Side-chain changes in a minibinder against a fungal thioredoxin

The target was thioredoxin from Basidiomycota.

Target sequence: MATAQGNDDAEHPVKLYVYDLSRGMARSMSMSLTGRQIDGIWHTSIVAYDREYFFGQGISITYPGASHHGAPIETFDLGSTSIDRETFEGALLPDLRDRFRPQDYNLLSWNCNNFTQEVAQILTGADIPAHIRSLPQDFLSTPFDRLHVQSARC

Starting binder sequence: QINITELTLKLFEEVVEERKITSRKDVKEAKKEVKRRVEKELAGVEDPEERERLKSAGGFIIMYFMAKKYQFQ

Predicted starting complex, target first:
Amino acid sequence: MATAQGNDDAEHPVKLYVYDLSRGMARSMSMSLTGRQIDGIWHTSIVAYDREYFFGQGISITYPGASHHGAPIETFDLGSTSIDRETFEGALLPDLRDRFRPQDYNLLSWNCNNFTQEVAQILTGADIPAHIRSLPQDFLSTPFDRLHVQSARC
Amino acid sequence: QINITELTLKLFEEVVEERKITSRKDVKEAKKEVKRRVEKELAGVEDPEERERLKSAGGFIIMYFMAKKYQFQ
């Protein structure tokens, strides 16, 4: 059989892949267009078990780096898990699919980064980096509210 | 009192709900429609310089929301 303990006892590395959906345009243009610096439009995925897992129009599984998102601009180690692929995909993923349905996607409250945060917590107990978890303050702040001074009544 | 982020989000959600968006072409058409609706709402802004700034910010916000939701460029 496998020499020693086999893969069932192995720790599986878990990584976060980070993609910039703007391909650099947010970093180069956001200050001039909005008055605020936005360094990227972040999409993230979990890479483990030689698979890449992400949420958009439902949960998708690809080979690492093989999705239409292109090359990741950054990767982070999230630690490792003793949960094997069969258990994750067979026991845990069905519950995730019920909570991350295509119609549940919300760009502010239930998006790809919420999915990767939950999976990171499930597999390793880690958080994804804070700057990815946070919605950019300048989208939710009210700097543009100061530009409403004389709007017509509707 | 127009908050450009809230206005754009509202119009984005309306357009997305009205349409079946499944392709890159559908995303482009939805983007154009959200932009058109935002610019229509901004026509009441008297200061032309502020109106242009709001249009530019709206365009970026539309790109952000579409990219996040559909993950297309």
């Amino acid at each position: 059989m496998a020499t020693a303990q086999g893969n069932d006892d192995a720790e599986h590395p878990v990584k976060l892949y980070v993609y910039d959906l703007s391909r650099g345009m947010a970093r180069s243009m956001s200050m001039s267009l909005t008055g605020r610096q936005i360094d990227g439009i972040w999409h993230t995925s979990i890479v483990a078990y030689d698979r890449e897992y992400f949420f958009g129009q439902g949960i998708s599984i690809t080979y690492p780096g093989a999705s239409h998102h292109g090359a990741p601009i950054e990767t982070f180690d999230l630690g490792s898990t003793s949960i094997d692929r069969e258990t994750f995909e067979g026991a845990l993923l069905p519950d995730l699919r019920d909570r991350f349905r295509p119609q549940d996607y919300n760009l502010l409250s239930w998006n790809c980064n919420n999915f990767t945060q939950e999976v990171a917590q499930i597999l390793t107990g880690a958080d994804i980096p804070a700057h990815i978890r946070s919605l950019p303050q300048d989208f939710l702040s009210t700097p543009f509210d100061r530009l409403h001074v004389q709007s017509a009544r509707c | 009192q127009i908050n450009i982020t809230e206005l754009t989000l509202k119009l984005f959600e309306e357009v997305v709900e009205e349409r079946k968006i499944t392709s890159r072409k559908d995303v482009k058409e939805a983007k154009k429609e959200v932009k058109r609706r935002v610019e229509k709402e901004l026509a009441g802004v008297e200061d032309p310089e502020e109106r242009e700034r709001l249009k530019s910010a709206g365009g970026f916000i539309i790109m952000y929301f579409m990219a996040k939701k559909y993950q297309f460029q």

All structures and binding effects were predicted by computer rather than measured.

Introduced into the starting binder, which served as the first template, E50P+A57V+Y70F was predicted to weaken binding. No reliable bound model emerged. Of these third-helix residues, Glu50 had made no stable contact and Tyr70 had only grazed target Gln57, but Ala57 had lain against target Phe144 and shared a backbone hydrogen bond with target Leu33. Valine may have crowded that close approach, or proline may have disturbed the helix. The template was kept.

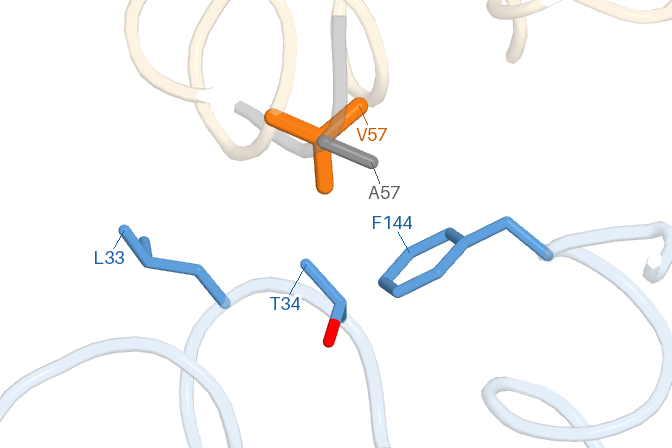
A57V beside target Leu33, Thr34 and Phe144, with the old side chain in gray, the new one in orange and target residues in blue. Each close-up shows one of several predicted models, with close polar atoms joined by dashes; only those that persist from model to model count as bonds in the text.

The E50R variant was predicted to engage the target less strongly than the template did. It too could not be placed with confidence. Because Glu50 had no lasting partner on the target, lost contacts did not explain the effect of reversing its charge. The mutation was discarded.

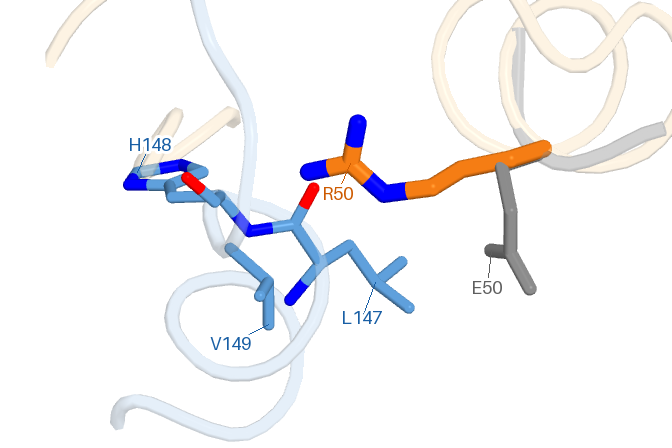
E50R laid onto the earlier design's pose, near target Leu147, His148 and Val149.

Scoring F72I suggested better binding to the target. In the binder's C-terminal loop, Phe72 had rested against target His68, whereas the smaller, branched Ile72 only brushed it. The contacts offered no clear reason for the gain, although the aromatic ring was evidently dispensable. This design became the template.

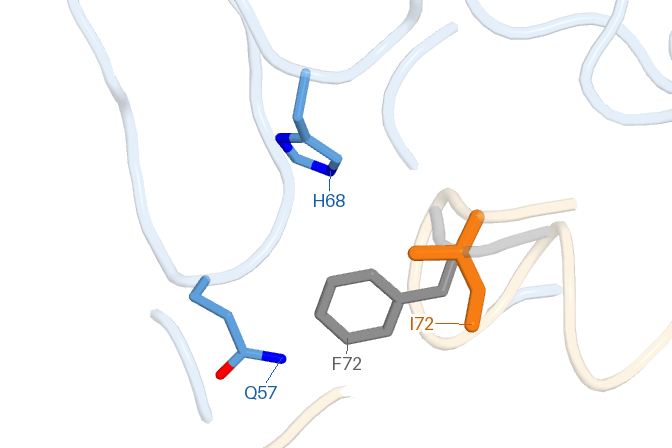
F72I with target Gln57 and His68.

In the new template, N3D produced a predicted loss in binding. Asn3, in the N-terminal loop, had only skimmed target Phe144, while Asp3 lay against target Arg146. Binder Met63 and Lys68 gained contacts with target Met25 and Asn111, respectively, but the backbone hydrogen bond between binder Ala57 and target Leu33 disappeared. That loss may have contributed, and placing an acid beside an arginine brought no net benefit. Asn3 was retained.

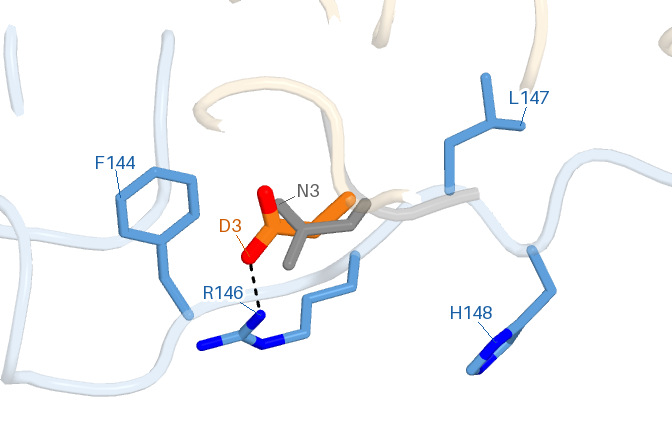
N3D with target Phe144, Arg146, Leu147 and His148.

The T5P variant was expected to engage the target about as strongly as the template did. Thr5, near the start of the first helix, had made slight contact with target Leu140, and Pro5 settled against both Leu140 and Phe144. Proline is often tolerated in a helix's first turn, and its nonpolar ring plausibly suited these neighbors. The added contact gave no clear advantage, however, and the template stood.

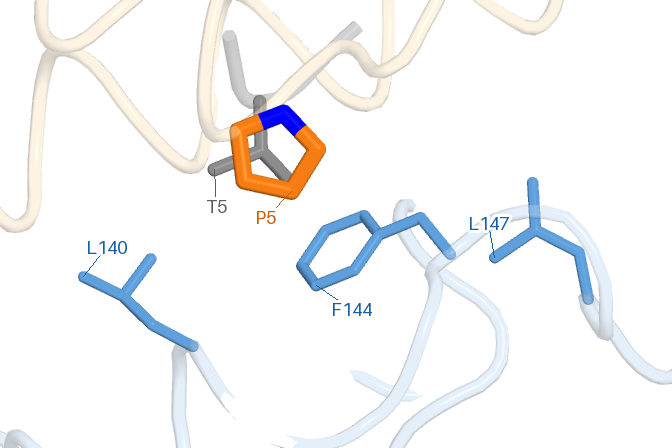
T5P with target Leu140, Phe144 and Leu147.

Scoring Y64W suggested poorer binding to the target. Tyr64 projected from the third helix onto target Ile41 and Phe139. Tryptophan kept both partners and also reached target Leu135, so the loss came despite wider hydrophobic contact. The larger indole may have fitted the site less comfortably, or the tyrosine hydroxyl may have mattered. Tyr64 stayed.

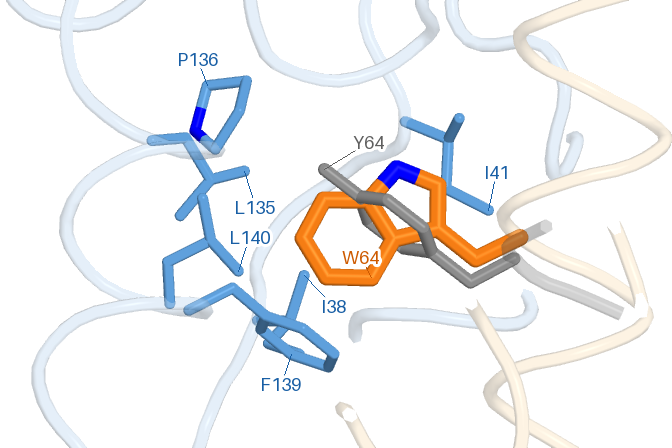
Y64W among target Ile38, Ile41, Leu135, Pro136, Phe139 and Leu140.

Introduced into the template, M63F+K68F+K69R produced a predicted gain in binding. All three sites lay in the third helix. Phe63 preserved methionine's contact with target Ile41 and added Ser22. Phe68 gave up the lysine's hydrogen bond to the backbone of target Trp42, but kept the contact with Ile41 and its own backbone hydrogen bond to Tyr105, while reaching target Leu107, Asn111 and Cys112. Arg69 lay against target Tyr105, which Lys69 had merely grazed.

Elsewhere, binder Phe65 gained target Phe139, and binder Ala67 loosened from Ile41. Covering a largely nonpolar surface with rings probably outweighed the lost hydrogen bond, though no single mutation could be credited. All three were carried forward.

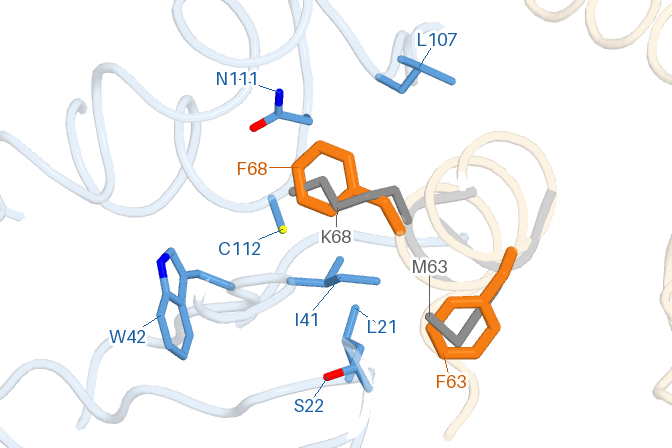
K68F and M63F with target Leu21, Ser22, Ile41, Trp42, Leu107, Asn111 and Cys112.

The Y64F+A67M+R69H variant was predicted to engage the target far less strongly than the template did. Its bound position was uncertain. The mutations removed the hydroxyl from Tyr64, which had met target Ile41, Leu135 and Phe139, lengthened Ala67 beside target Leu21 and Ile41, and shortened the side chain resting on target Tyr105. Crowding by methionine was one possibility, but the three effects could not be separated. None was adopted.

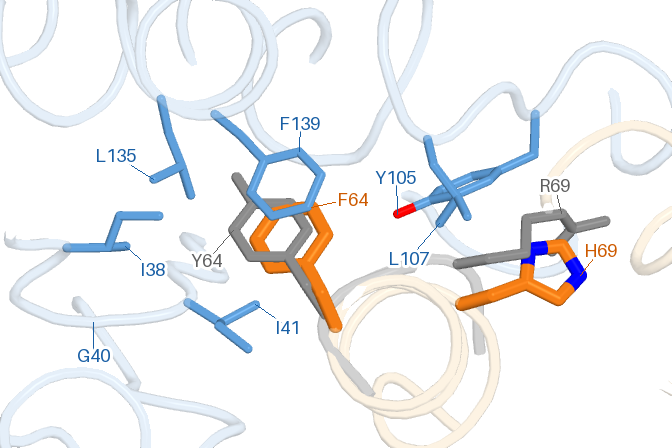
Y64F and R69H with target Ile38, Gly40, Ile41, Tyr105, Leu107, Leu135 and Phe139.

Scoring I4F+R53K+F60N suggested much poorer binding, and no dependable complex was obtained. Ile4, in the first helix, had only brushed target Phe144 and Asp145, and Arg53, in the third, had leaned on target His148. Phe60, further along the third helix, had nestled among target Ala26, Ser30, Leu33, Thr34 and Ile38. A small polar amide would fill this mostly nonpolar site badly, making F60N the likeliest cause, although it was not tested alone. The template was unchanged.

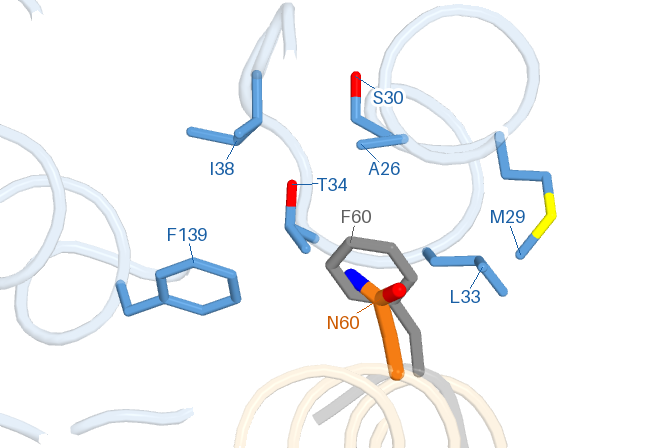
F60N among target Ala26, Met29, Ser30, Leu33, Thr34, Ile38 and Phe139.

Placed in the template, N3Y+Q71K+Q73N produced a large predicted loss in binding. In the C-terminal loop, Gln71 had formed hydrogen bonds with target His69 and the backbone of target Phe55. Lys71 lost these, keeping only its contact with target Leu21 and its backbone bond to His68. The shorter Asn73 no longer reached target Arg23.

At the other end, Tyr3 formed a hydrogen bond with target Arg146, and binder Gln1 formed one with target His148. Binder Phe68 gained target Leu135, but Ala57 and Phe60 lost target Thr34 and Ile38, respectively. Lysine cannot accept hydrogen bonds as an amide does, and the gains apparently failed to offset the weakened loop and helix contacts. The design was set aside.

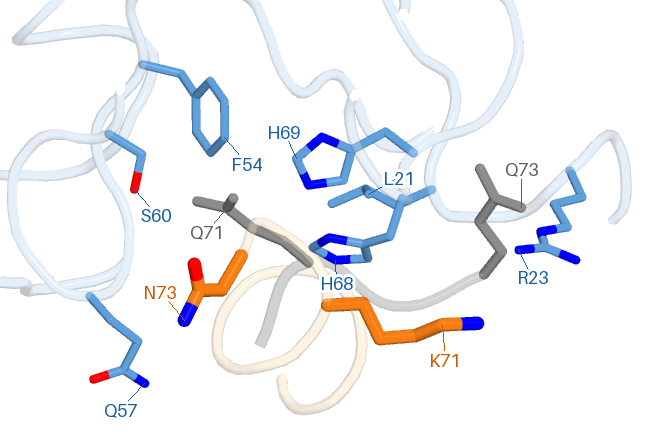
Q71K and Q73N with target Leu21, Arg23, Phe54, Gln57, Ser60, His68 and His69.

The S56Q+Y64N+F65Y variant was expected to bind far less strongly than the template did. It had no convincing bound arrangement. Glutamine added bulk where Ser56 had skimmed target Leu33, asparagine removed the Tyr64 ring from its hydrophobic partners, and tyrosine added a hydroxyl where Phe65 had met target Leu107 and Phe139. Each put new polar atoms near nonpolar surface, where shedding water was probably costly. None was kept.

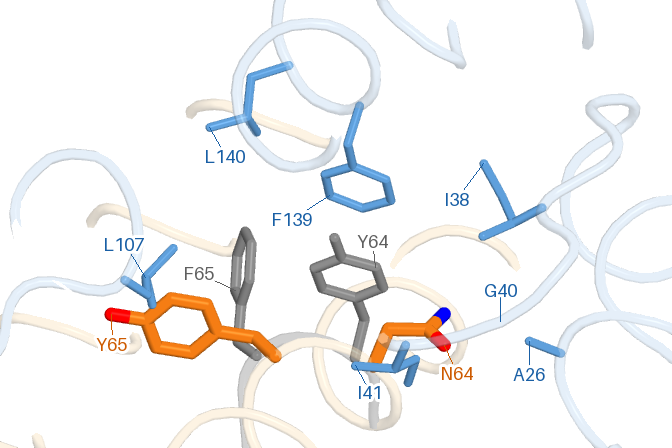
Y64N and F65Y laid onto the earlier design's pose, with target Ala26, Ile38, Gly40, Ile41, Leu107, Phe139 and Leu140.

Scoring N3D, this time in the template carrying Phe63, Phe68 and Arg69, suggested poorer binding. Asn3 had lightly touched target Pro143 and Asp145, whereas Asp3 found no stable partner. Repulsion from Asp145 was conceivable, but the mutation had now been unfavorable in two templates with different contacts, and those contacts revealed no common cause. Asn3 again remained.

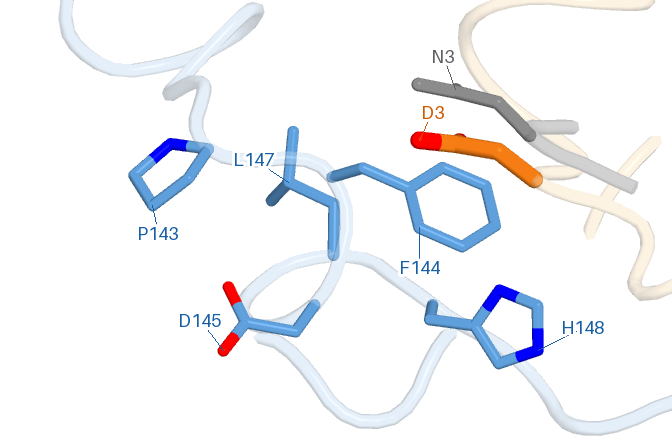
N3D with target Pro143, Phe144, Asp145, Leu147 and His148.

Introduced into the template, K28E produced essentially no net change in predicted binding. Position 28 lay in the second helix, where neither lysine nor glutamate maintained contact with the target. The charge reversal was presumably too remote to matter, and it was not carried forward.

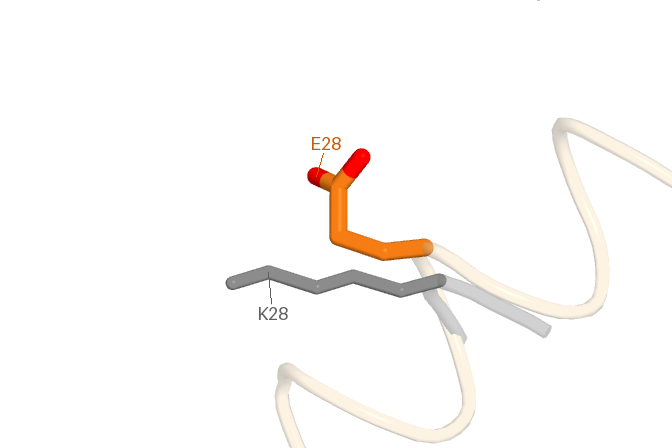
K28E, with no target residue close enough to be drawn.

The L54F+F60Y+A67V variant was predicted to engage the target far less strongly than the template did, and could not be positioned reliably. Leu54 had made no lasting target contact. Tyrosine added a hydroxyl within the Phe60 site around target Leu33 and Ile38, and valine, which favors helices less than alanine does, added bulk beside target Leu21 and Ile41. As with asparagine, a polar group at position 60 may have been poorly accommodated, but the other mutations could also have been responsible. The template was retained.

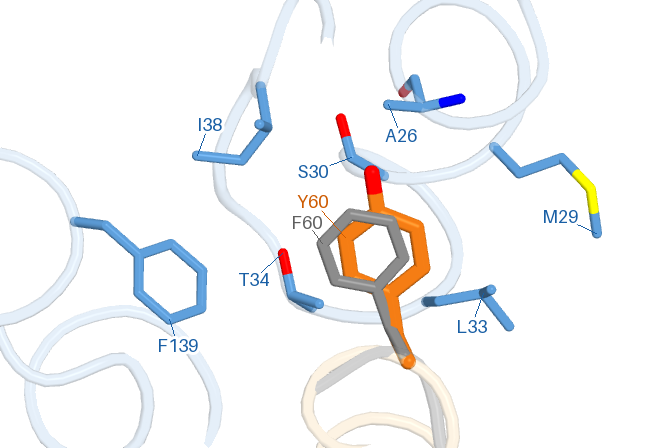
F60Y laid onto the earlier design's pose, among target Ala26, Met29, Ser30, Leu33, Thr34, Ile38 and Phe139.

Scoring N3L+L54F+F65L suggested much poorer binding. No trustworthy bound model resulted. Asn3 had been peripheral, whereas Phe65 had covered target Leu107 and Phe139, a contact that the smaller leucine might have reduced. L54F was shared with the preceding design and might have disturbed the binder's own packing, but it was never isolated. All three mutations were dropped.

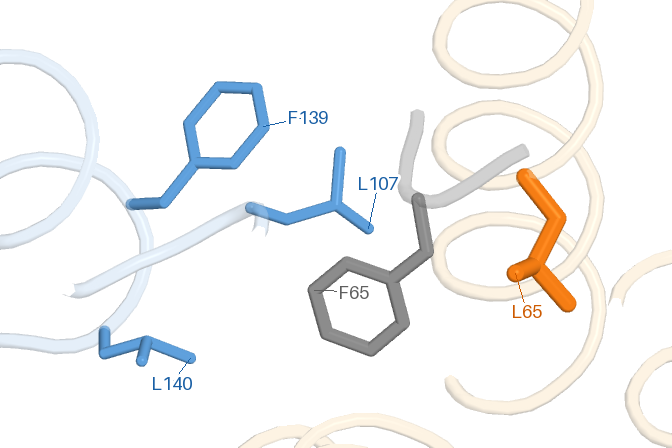
F65L with target Leu107, Phe139 and Leu140.

Introduced into the template, S56A+F65I+M66F produced a large predicted gain in binding. Within the third helix, Ala56 grazed target Leu33 just as serine had, and neither Met66 nor Phe66 made stable target contact. Ile65 kept target Leu107 and exchanged Phe139 for Leu140. Around it, binder Phe60 gained target Phe139 and binder Tyr64 gained target Ile38 and Leu140, while binder Ile61 lost target Phe144.

The hydrophobic face thus appeared to have seated more snugly, perhaps helped by alanine's preference for helices. Position 65 evidently did not require a ring, but the contrast with the leucine design could not be assigned to side-chain shape, since the accompanying mutations differed. This design became the template.

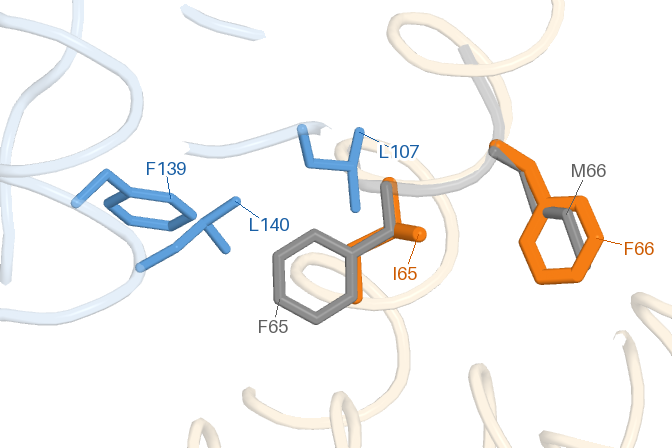
F65I and M66F with target Leu107, Phe139 and Leu140.

The T5G+Y64L+Q71N variant was predicted to engage the target far less strongly than the template did. Gly5 lost threonine's contact with target Leu140. Leu64 kept target Ile41 and Phe139 and gained Ala26, but relinquished Ile38, Leu135 and Leu140. Asn71 preserved a hydrogen bond to target His69 while losing those to Phe55 and His68, along with the packing against His43 and His69.

The binder also shifted. Its Ala67 met target Leu21, and its Phe60 moved toward target Met29 and away from Ala26, Ile38 and Phe139. Shortening three contacting side chains together probably left too little to hold it in place. The template was kept.

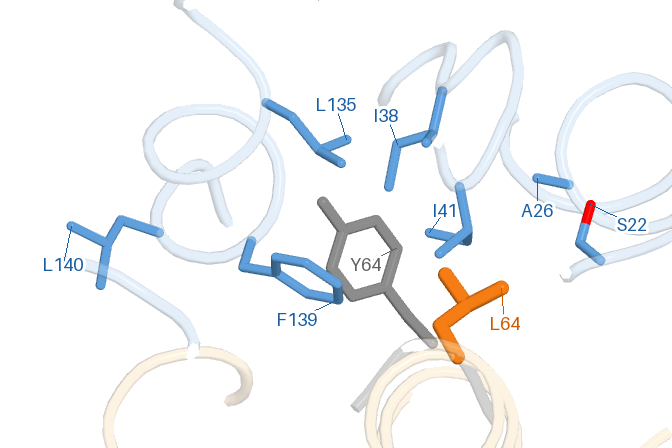
Y64L with target Ser22, Ala26, Ile38, Ile41, Leu135, Phe139 and Leu140.

The best design overall carried S56A+M63F+F65I+M66F+K68F+K69R+F72I. It had a confidently modelled interface and was predicted to bind far better than the starting binder.

Final binder sequence: QINITELTLKLFEEVVEERKITSRKDVKEAKKEVKRRVEKELAGVEDPEERERLKAAGGFIIFYIFAFRYQIQ

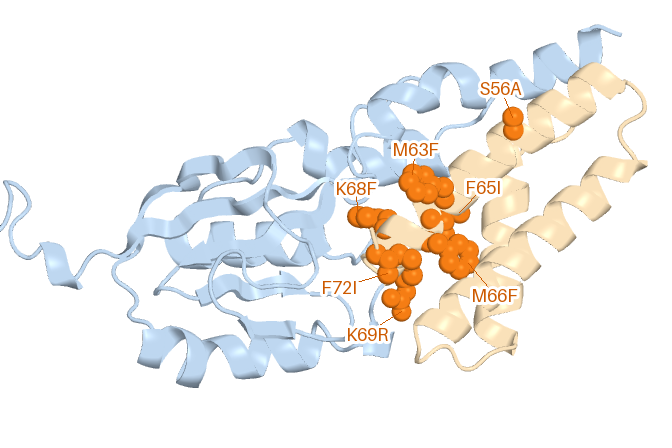
The whole final complex, with the target in pale blue, the binder in pale orange and side chains that differ from the start as orange spheres.

For this target, the predictions favored a hydrophobic face on the binder's third helix. They placed Phe60 among target Ala26, Leu33, Ile38 and Phe139, and Tyr64 across target Ile38, Ile41, Leu135, Phe139 and Leu140. A small Ala57 lay close enough for a backbone hydrogen bond to target Leu33. The favored combinations added aromatic rings at binder positions 63 and 68 on target Ile41, isoleucine at 65 against target Leu107 and Leu140, and arginine at 69 on target Tyr105. Binder Thr5, Leu9 and Phe12 supported this face from the first helix. In the C-terminal loop, the predictions favored the length and amide group of Gln71, bonded to target Phe55 and His69, with Gln73 reaching target Arg23.

The predictions disfavored aspartate at binder position 3, arginine at 50 and tryptophan at 64, each tested alone. With less certainty, because the mutations came in groups, they also argued against polar groups at 60, other replacements for Tyr64 or Gln71, phenylalanine at 54, and side chains larger than alanine at 57 or 67.